Q: The problem is to grip an exposed strand edge, where backbone groups need hydrogen-bond partners and greasy side chains lie beside acidic ones. The protein is 1,4-dihydroxy-2-naphthoyl-CoA hydrolase, and the binder is an 86-residue miniprotein.

Target: MIWTRTVTLAALNAMGTNNMVGLLDIRFDNLTEDTLEATMPVDGRTHQPFGLLHGGASVVLAETLGSVAGYLCCEGEQKVVGVEVNANHLRSVRSGRVRGICKALHLGGRHQVWQIDIVDEQGRLCCTSRLTTAIV

Starting binder: GKDYLNILLKREGKSLKAMVIKRRGGKETRIRMDGPGDGEKEIRLSRIKDKKKIKKALKILKKLKKAKSPEEVNKLADELIKVIEE

A model of the two together, with the target as the first chain:
Amino acid sequence: MIWTRTVTLAALNAMGTNNMVGLLDIRFDNLTEDTLEATMPVDGRTHQPFGLLHGGASVVLAETLGSVAGYLCCEGEQKVVGVEVNANHLRSVRSGRVRGICKALHLGGRHQVWQIDIVDEQGRLCCTSRLTTAIV
Amino acid sequence: GKDYLNILLKREGKSLKAMVIKRRGGKETRIRMDGPGDGEKEIRLSRIKDKKKIKKALKILKKLKKAKSPEEVNKLADELIKVIEE
């Protein structure tokens, strides 16, 4: 178990009020010993102009997952800030919800690297992303 | 380091699952529990460092491992959450 904080799934979702996480309707729905999962709709809130999931919206989901997961691995007054995010967009999505699955690649004393894979409702890989965070 | 208890508690429908990492006297042990449940989805991550809370929580977890009905399981899970939140 990589997590070092006390939290409920309800508390994670309550953070999404009046911000981009809430605006995109990102919902955390699973936490395991070493992964954090959230979903995001594919509709007018997240579409690019031609009706496909915006690649940038996928990056917001990835950054949200990695930043929350990163914070849950810190202690006391420590926080994380994003340093670099990259993504490869591999498959178009038109409707439904996508699921982001976040796992640690590196948990260092000063930096963390997170892998975030985003799948459609059929489990097909639509985006693969890495987030580097700094512990401050 | 110091002693702690890490608990990942999951309740959903007719299922309760708990994954517990106990660190006592420099040794880590892993305890898994599955039981009947009855309730709304709840996922709770708890890290307990207080010695009195660890003692109380372990006592409740021992009873939870033996519990056989959804009512008993939910009651014990609620007692565990109360100890965590004291």
């Amino acid at each position: 178990m990589i997590w070092t904080r006390t939290v409920t799934l309800a508390a994670l979702n309550a953070m999404g009020t009046n911000n981009m996480v809430g605006l995109l309707d990102i919902r955390f729905d699973n936490l395991t010993e070493d992964t954090l999962e959230a979903t995001m709709p594919v509709d007018g809130r997240t579409h690019q102009p031609f009706g496909l999931l915006h690649g940038g919206a996928s990056v917001v989901l990835a950054e949200t997952l990695g930043s929350v997961a990163g914070y849950l691995c810190c202690e006391g007054e420590q926080k994380v800030v994003g340093v670099e995010v990259n993504a490869n967009h591999l498959r178009s999505v038109r409707s439904g919800r996508v699921r982001g699955i976040c796992k640690a690649l590196h948990l260092g004393g000063r930096h963390q690297v997170w892998q975030i894979d985003i799948v459609d409702e059929q489990g097909r890989l639509c985006c693969t992303s890495r987030l580097t965070t700094a512990i401050v | 380091g110091k002693d702690y208890l890490n608990i990942l508690l999951k309740r959903e429908g007719k299922s309760l699952k708990a994954m517990v990492i106990k660190r006592r006297g420099g040794k880590e042990t892993r305890i898994r529990m599955d039981g009947p449940g009855d309730g709304e989805k709840e996922i709770r991550l708890s890290r307990i460092k207080d010695k009195k809370k660890i003692k109380k929580a372990l006592k409740i977890l021992k009873k939870l491992k033996k519990a056989k009905s959804p009512e008993e399981v939910n009651k014990l899970a609620d007692e565990l959450i109360k100890v965590i939140e004291e």

How do they meet?

A: All structures and binding outcomes here are computed, not measured. The binder's fourth strand pairs with the target's backbone at V7 and L9, while neighbouring side chains reach target residues D29 to E33.

Q: If the binder's S46A variant were built, would it beat the starting design?

A: Most likely, yes. Serine only grazes target T6, and alanine grazes R5 and T6. Binder R47 gains a salt bridge to target E75, while binder I21 leaves target M1. Alanine's own contacts hardly explain the gain, but the swap is kept.

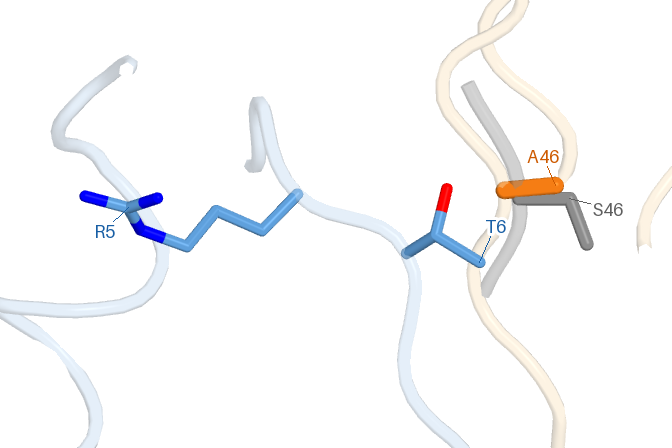
S46A beside target R5 and T6, with the old side chain gray, the new one orange and target residues blue. Each close-up shows one of several predicted models, with close polar atoms joined by dashes; the text counts only contacts that most of the models share.

Q: True or false: K10Q, L45K and A46G together would cost binding.

A: True, a large loss is predicted. No reliable bound arrangement emerges. Lysine puts a charge where leucine nestled against target W3, V7 and L31, a plausible cause, though the other swaps may contribute.

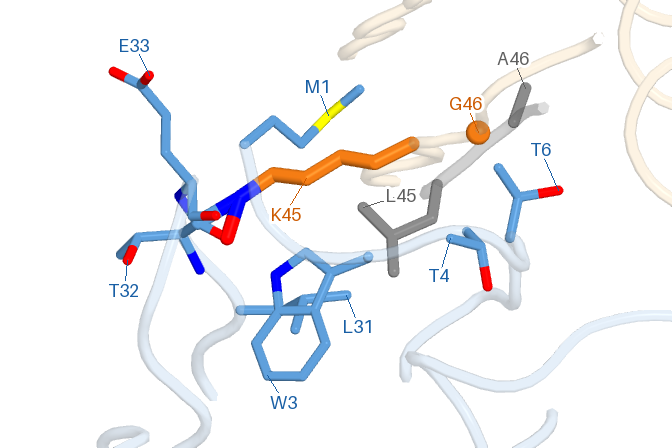
L45K and A46G near target W3, T6 and L31.

Q: What do N6S and R44I do to binding?

A: They strengthen it in the prediction. Serine still touches target M1 but lacks asparagine's hydrogen bond to the W3 backbone, which binder R47 now supplies, giving up target E75. Isoleucine lies against target T8, as arginine did, and its branched shape may suit a strand. Neither earns the credit alone, and both join the best design so far.

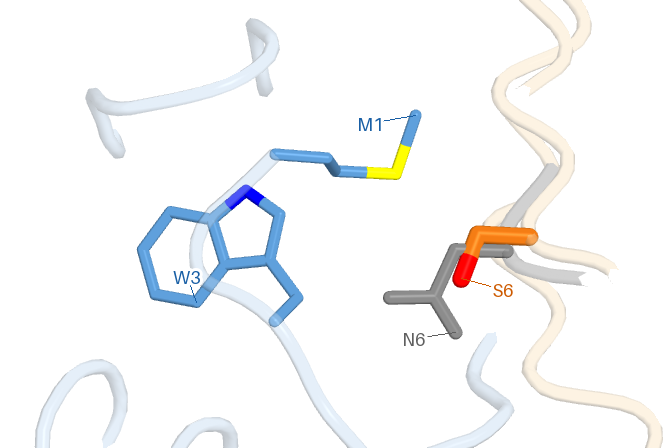
N6S beside target M1 and W3.

Q: After L45W, does binding go down?

A: Yes, predicted binding falls sharply. Tryptophan keeps leucine's contacts, adds target M1 and hydrogen-bonds to the W3 and R5 backbone. Binder S6, L8 and R47 each lose a contact, however, which suggests that the ring crowds its neighbours.

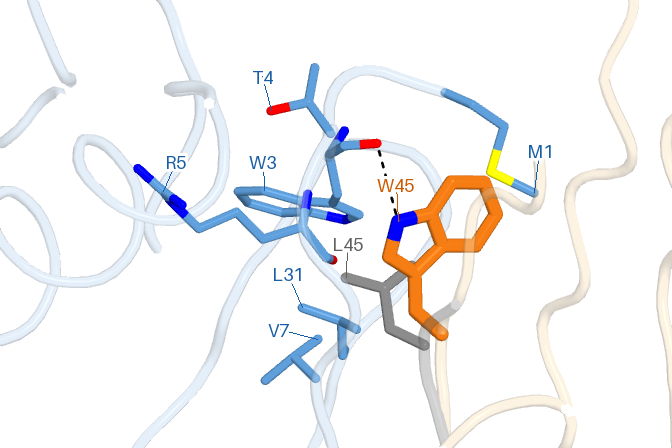
L45W among target M1, W3, R5, V7 and L31.

Q: Would a variant with K10F and K41Y beat the best design so far?

A: Probably not; it would fall far short. Binder K10 hydrogen-bonded to target N30 and the L31 backbone, and binder K41 to the D29 backbone. Phenylalanine instead rests on target T32 and E33, and tyrosine finds no lasting partner. The lost bonds are a likely cause.

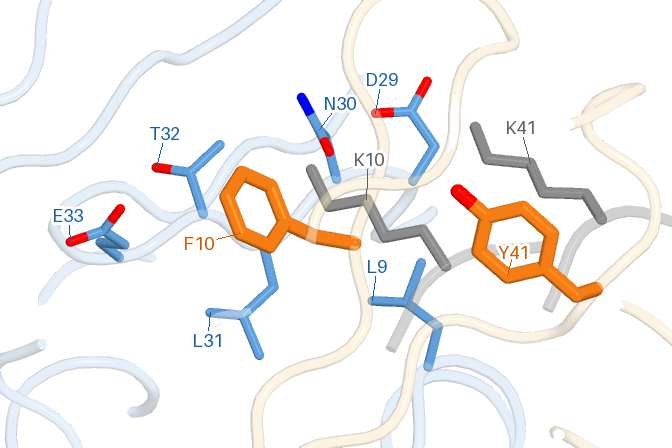
K10F and K41Y near target D29, N30, L31, T32 and E33.

Q: True or false: M19V would cost binding.

A: False; predicted binding is retained. Valine keeps methionine's contact with target E33 but loses M1, so the longer chain seems dispensable. With no gain, the swap is set aside.

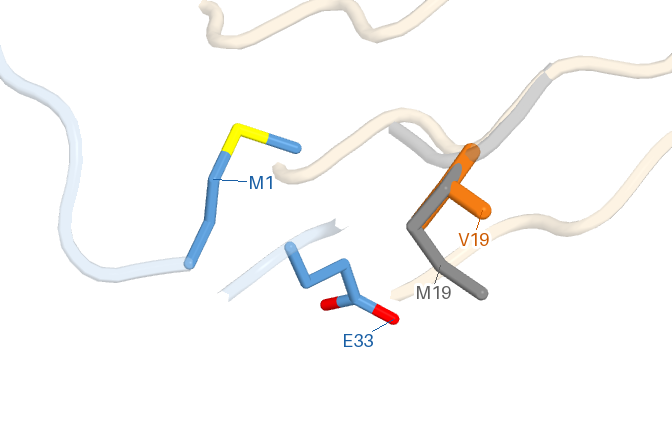
M19V near target M1 and E33.

Q: What do I43M, L45R and I84V do?

A: They greatly weaken predicted binding, leaving no dependable model of the complex. Binder I43 sat against target L9 and N30, while I84 only brushed T6. Arginine at 45, like lysine, brings charge into a greasy patch, though its effect is not isolated.

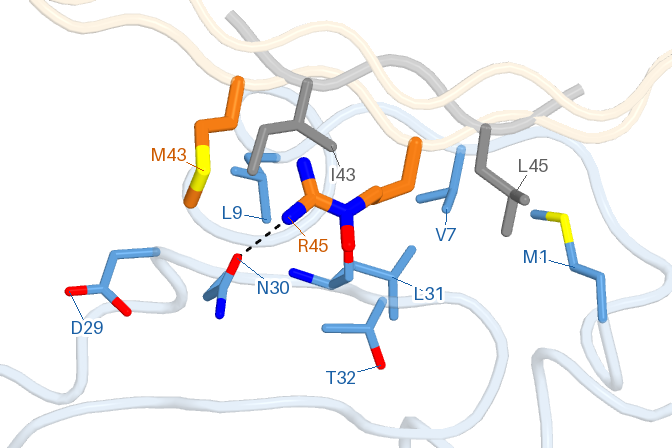
L45R and I43M near target V7, L9, N30 and L31.

Q: Does binding drop after I43Q?

A: No, it stays about level in the prediction. Glutamine preserves the backbone pairing and packing with target L9, and adds hydrogen bonds to N30 and the L31 backbone. Binder L45 loses target L31, perhaps offsetting them. Isoleucine stays.

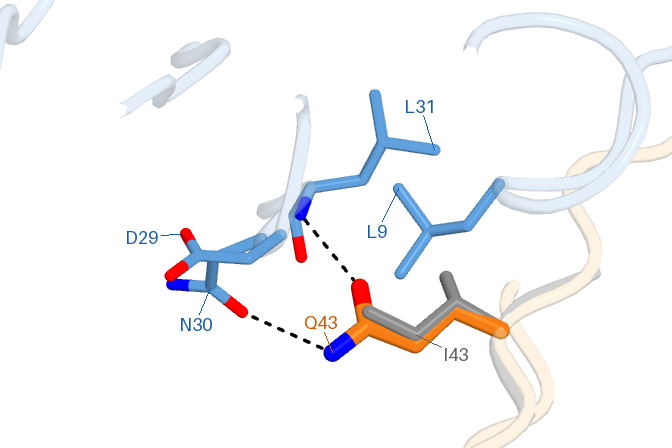
I43Q beside target L9, N30 and L31.

Q: Would K10M, R30K and I44N together outdo the best design so far?

A: Probably not; they would do much worse. Lysine at 30 preserves the salt bridge to target E33. Methionine, however, cannot make lysine's hydrogen bonds to target N30 and L31, and asparagine only skims T8, where isoleucine packed. Either loss could matter.

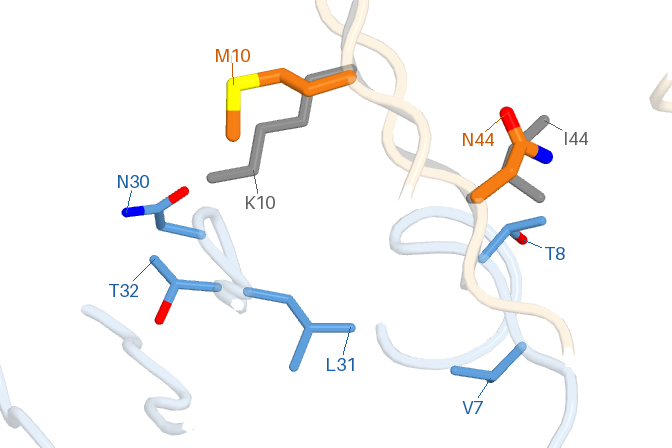
K10M and I44N near target T8, N30 and L31.

Q: True or false: K41V with R47K would cost binding.

A: True, and the expected loss is large. Valine loses the bond to the target's D29 backbone. Lysine at 47 still meets target T4 and T6, but lacks arginine's W3 backbone bond and R5 packing. Keeping the charge may not be enough.

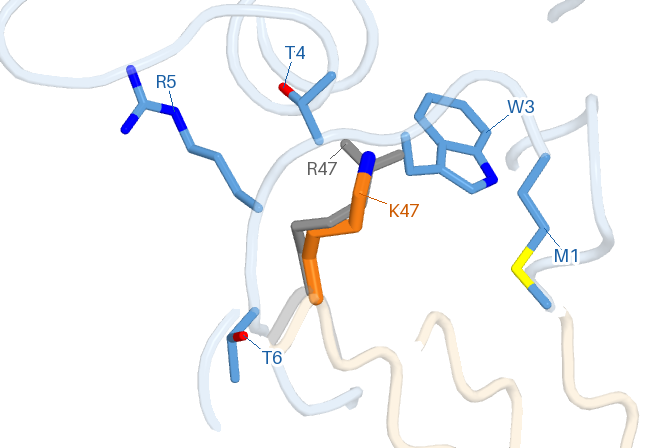
R47K beside target W3, T4, R5 and T6.

Q: What do S6V and K41A do to binding?

A: They weaken it greatly in the prediction. Valine touches target M1 as serine did, but binder L8 slips off target M1 and L31. Alanine cannot reach the target's D29 backbone, so that bond is again a suspect.

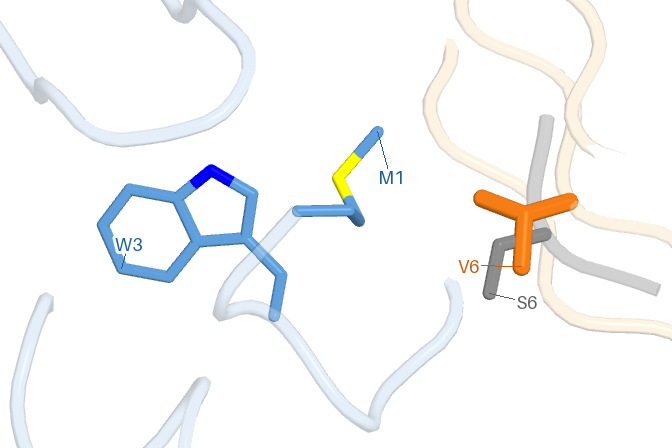
S6V beside target M1 and W3.

Q: With L8A, I21V and I84L, does binding go down?

A: Yes, it is predicted to. Shortening residues 8 and 21 removes their packing on target M1, and residue 8's on L31 and T32. Although leucine at 84 gains target T6, the binder shifts and its K10 loses its hydrogen bonds, perhaps for lack of that support.

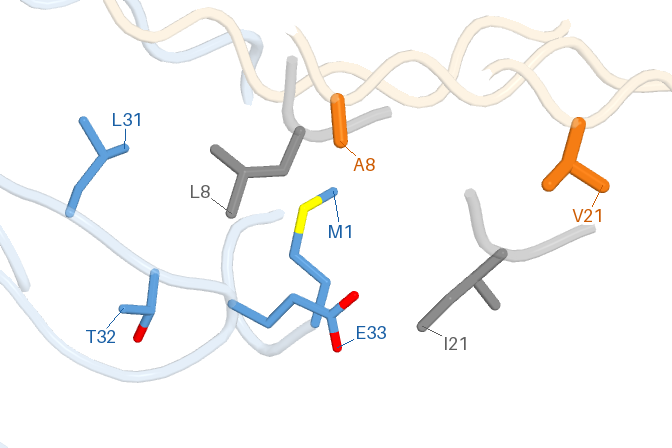
L8A and I21V near target M1, L31 and T32.

Q: If built, would A46L beat the best design so far?

A: Probably not; it would fall short. Alanine grazes target R5 and T6, and the larger leucine only T6. These contacts do not explain the decline.

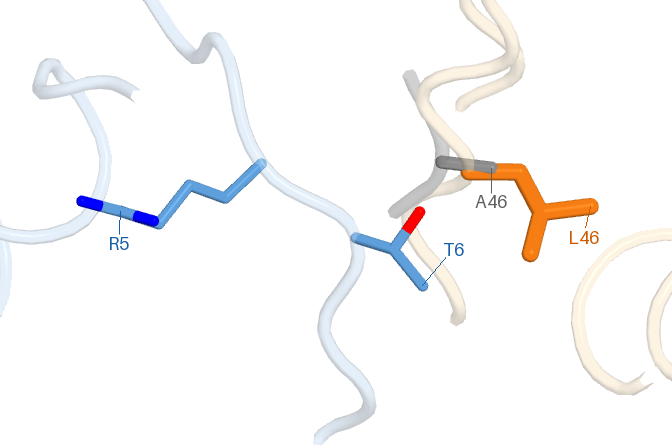
A46L beside target R5 and T6.

Q: True or false: L8W, L45W and R47N would cost binding.

A: True, much of it is predicted to go. Tryptophan at 8 trades packing for a bond to the target's L31 backbone, tryptophan at 45 abandons side-chain packing on V7 and L31, and asparagine retains only the W3 bond. Binder K10 also loses its hydrogen bonds. Crowding is a plausible cause.

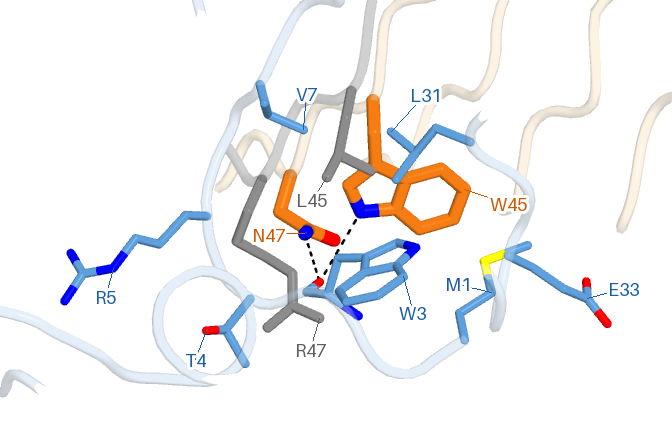
L45W and R47N near target W3, T4, V7 and L31.

Q: What do L45Y, R47T and I84L do?

A: They sharply weaken predicted binding. Tyrosine gains target M1 but no longer packs on V7. Threonine merely brushes target W3, forfeiting arginine's contacts from W3 to T6, and residue 84 still just skims T6. The first two swaps look the likelier causes.

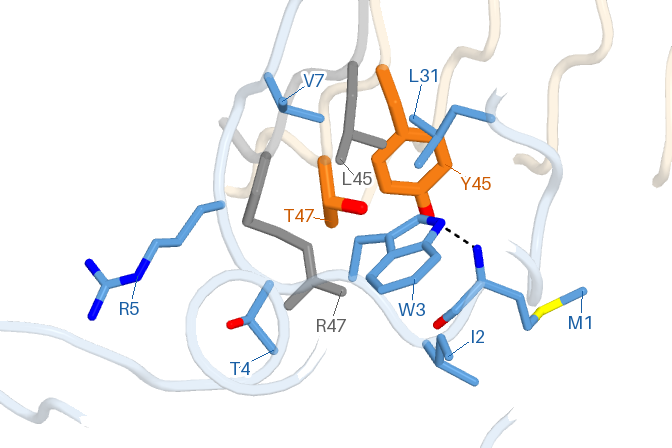
L45Y and R47T near target W3, T4, R5 and V7.

Q: Is binding lower after I21P?

A: Yes, the prediction is lower. Proline still touches target M1, but it lacks a backbone NH and may distort the strand. Binder L8 loses target M1, and binder E28 comes near the like-charged target E33.

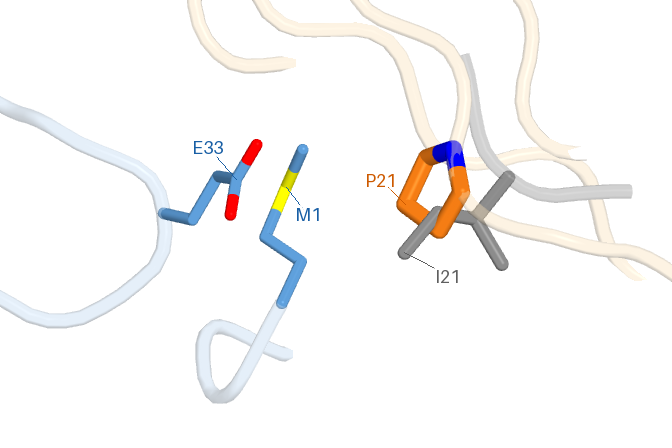
I21P near target M1 and E33.

Q: Would K10I surpass the best design so far?

A: Probably not; it would be weaker. Isoleucine hardly reaches target L31 and makes neither of lysine's hydrogen bonds. Since this swap stands alone, it supports the inference that those bonds matter.

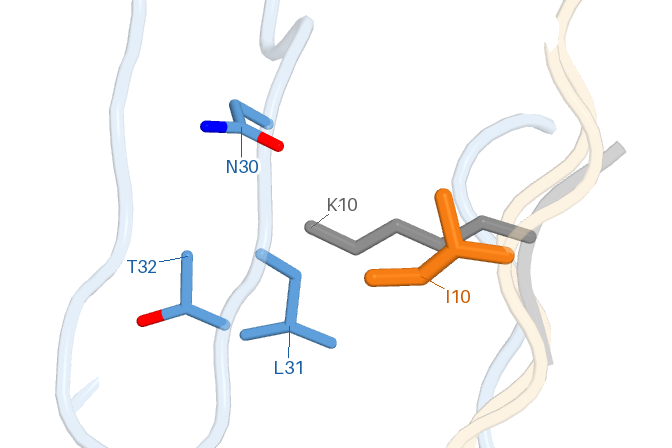
K10I beside target N30, L31 and T32.

Q: True or false: M19V, P70A and E85L would cost binding.

A: False; predicted binding improves, and all three are kept. Valine here touches both target M1 and E33, as methionine did. Residue 70 stays off the interface, while leucine at 85 packs on target T8, which glutamate did not steadily touch. M19V alone was neutral, so that new contact is a plausible contributor, though unproven.

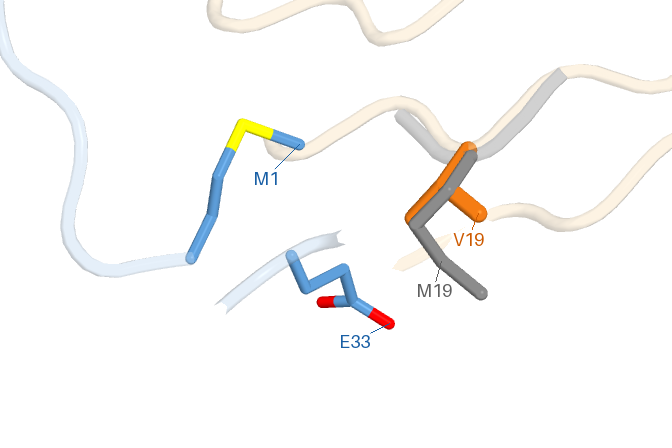
M19V beside target M1 and E33.

Q: Which design is best overall?

A: The one carrying N6S, M19V, R44I, S46A, P70A and E85L. It is predicted to bind far better than the start, with a confidently modelled interface.

Its sequence: GKDYLSILLKREGKSLKAVVIKRRGGKETRIRMDGPGDGEKEIILARIKDKKKIKKALKILKKLKKAKSAEEVNKLADELIKVILE

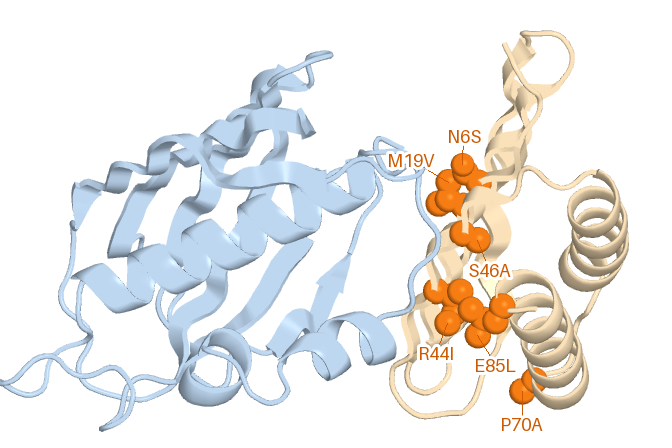
The whole final complex, with the target pale blue, the binder pale orange and side chains that differ from the start as orange spheres.

Q: What does this target want from a binder?

A: The predictions favor a strand paired to target V7 and L9 through binder positions 45 and 43. Position 45 suits leucine, against target W3, V7 and L31, while 43 accepts isoleucine or glutamine, and 46 does best with alanine.

Around that strand, they favor lysine at binder position 10 for target N30 and L31. On less direct evidence, they favor lysine at 41 for the D29 backbone, arginine at 47 along W3 to T6, and positive side chains at 30 and 32 for E33 and at 49 for E75. Nonpolar residues at binder positions 8, 19 and 21 cover target M1 and L31 to E33, and those at 44 and 85 cover T8.

The swaps to avoid, by these predictions, are rings or positive charges at 45, greasy replacements for K10, leucine at 46, proline at 21, and probably shorter side chains at 8, 41 and 47.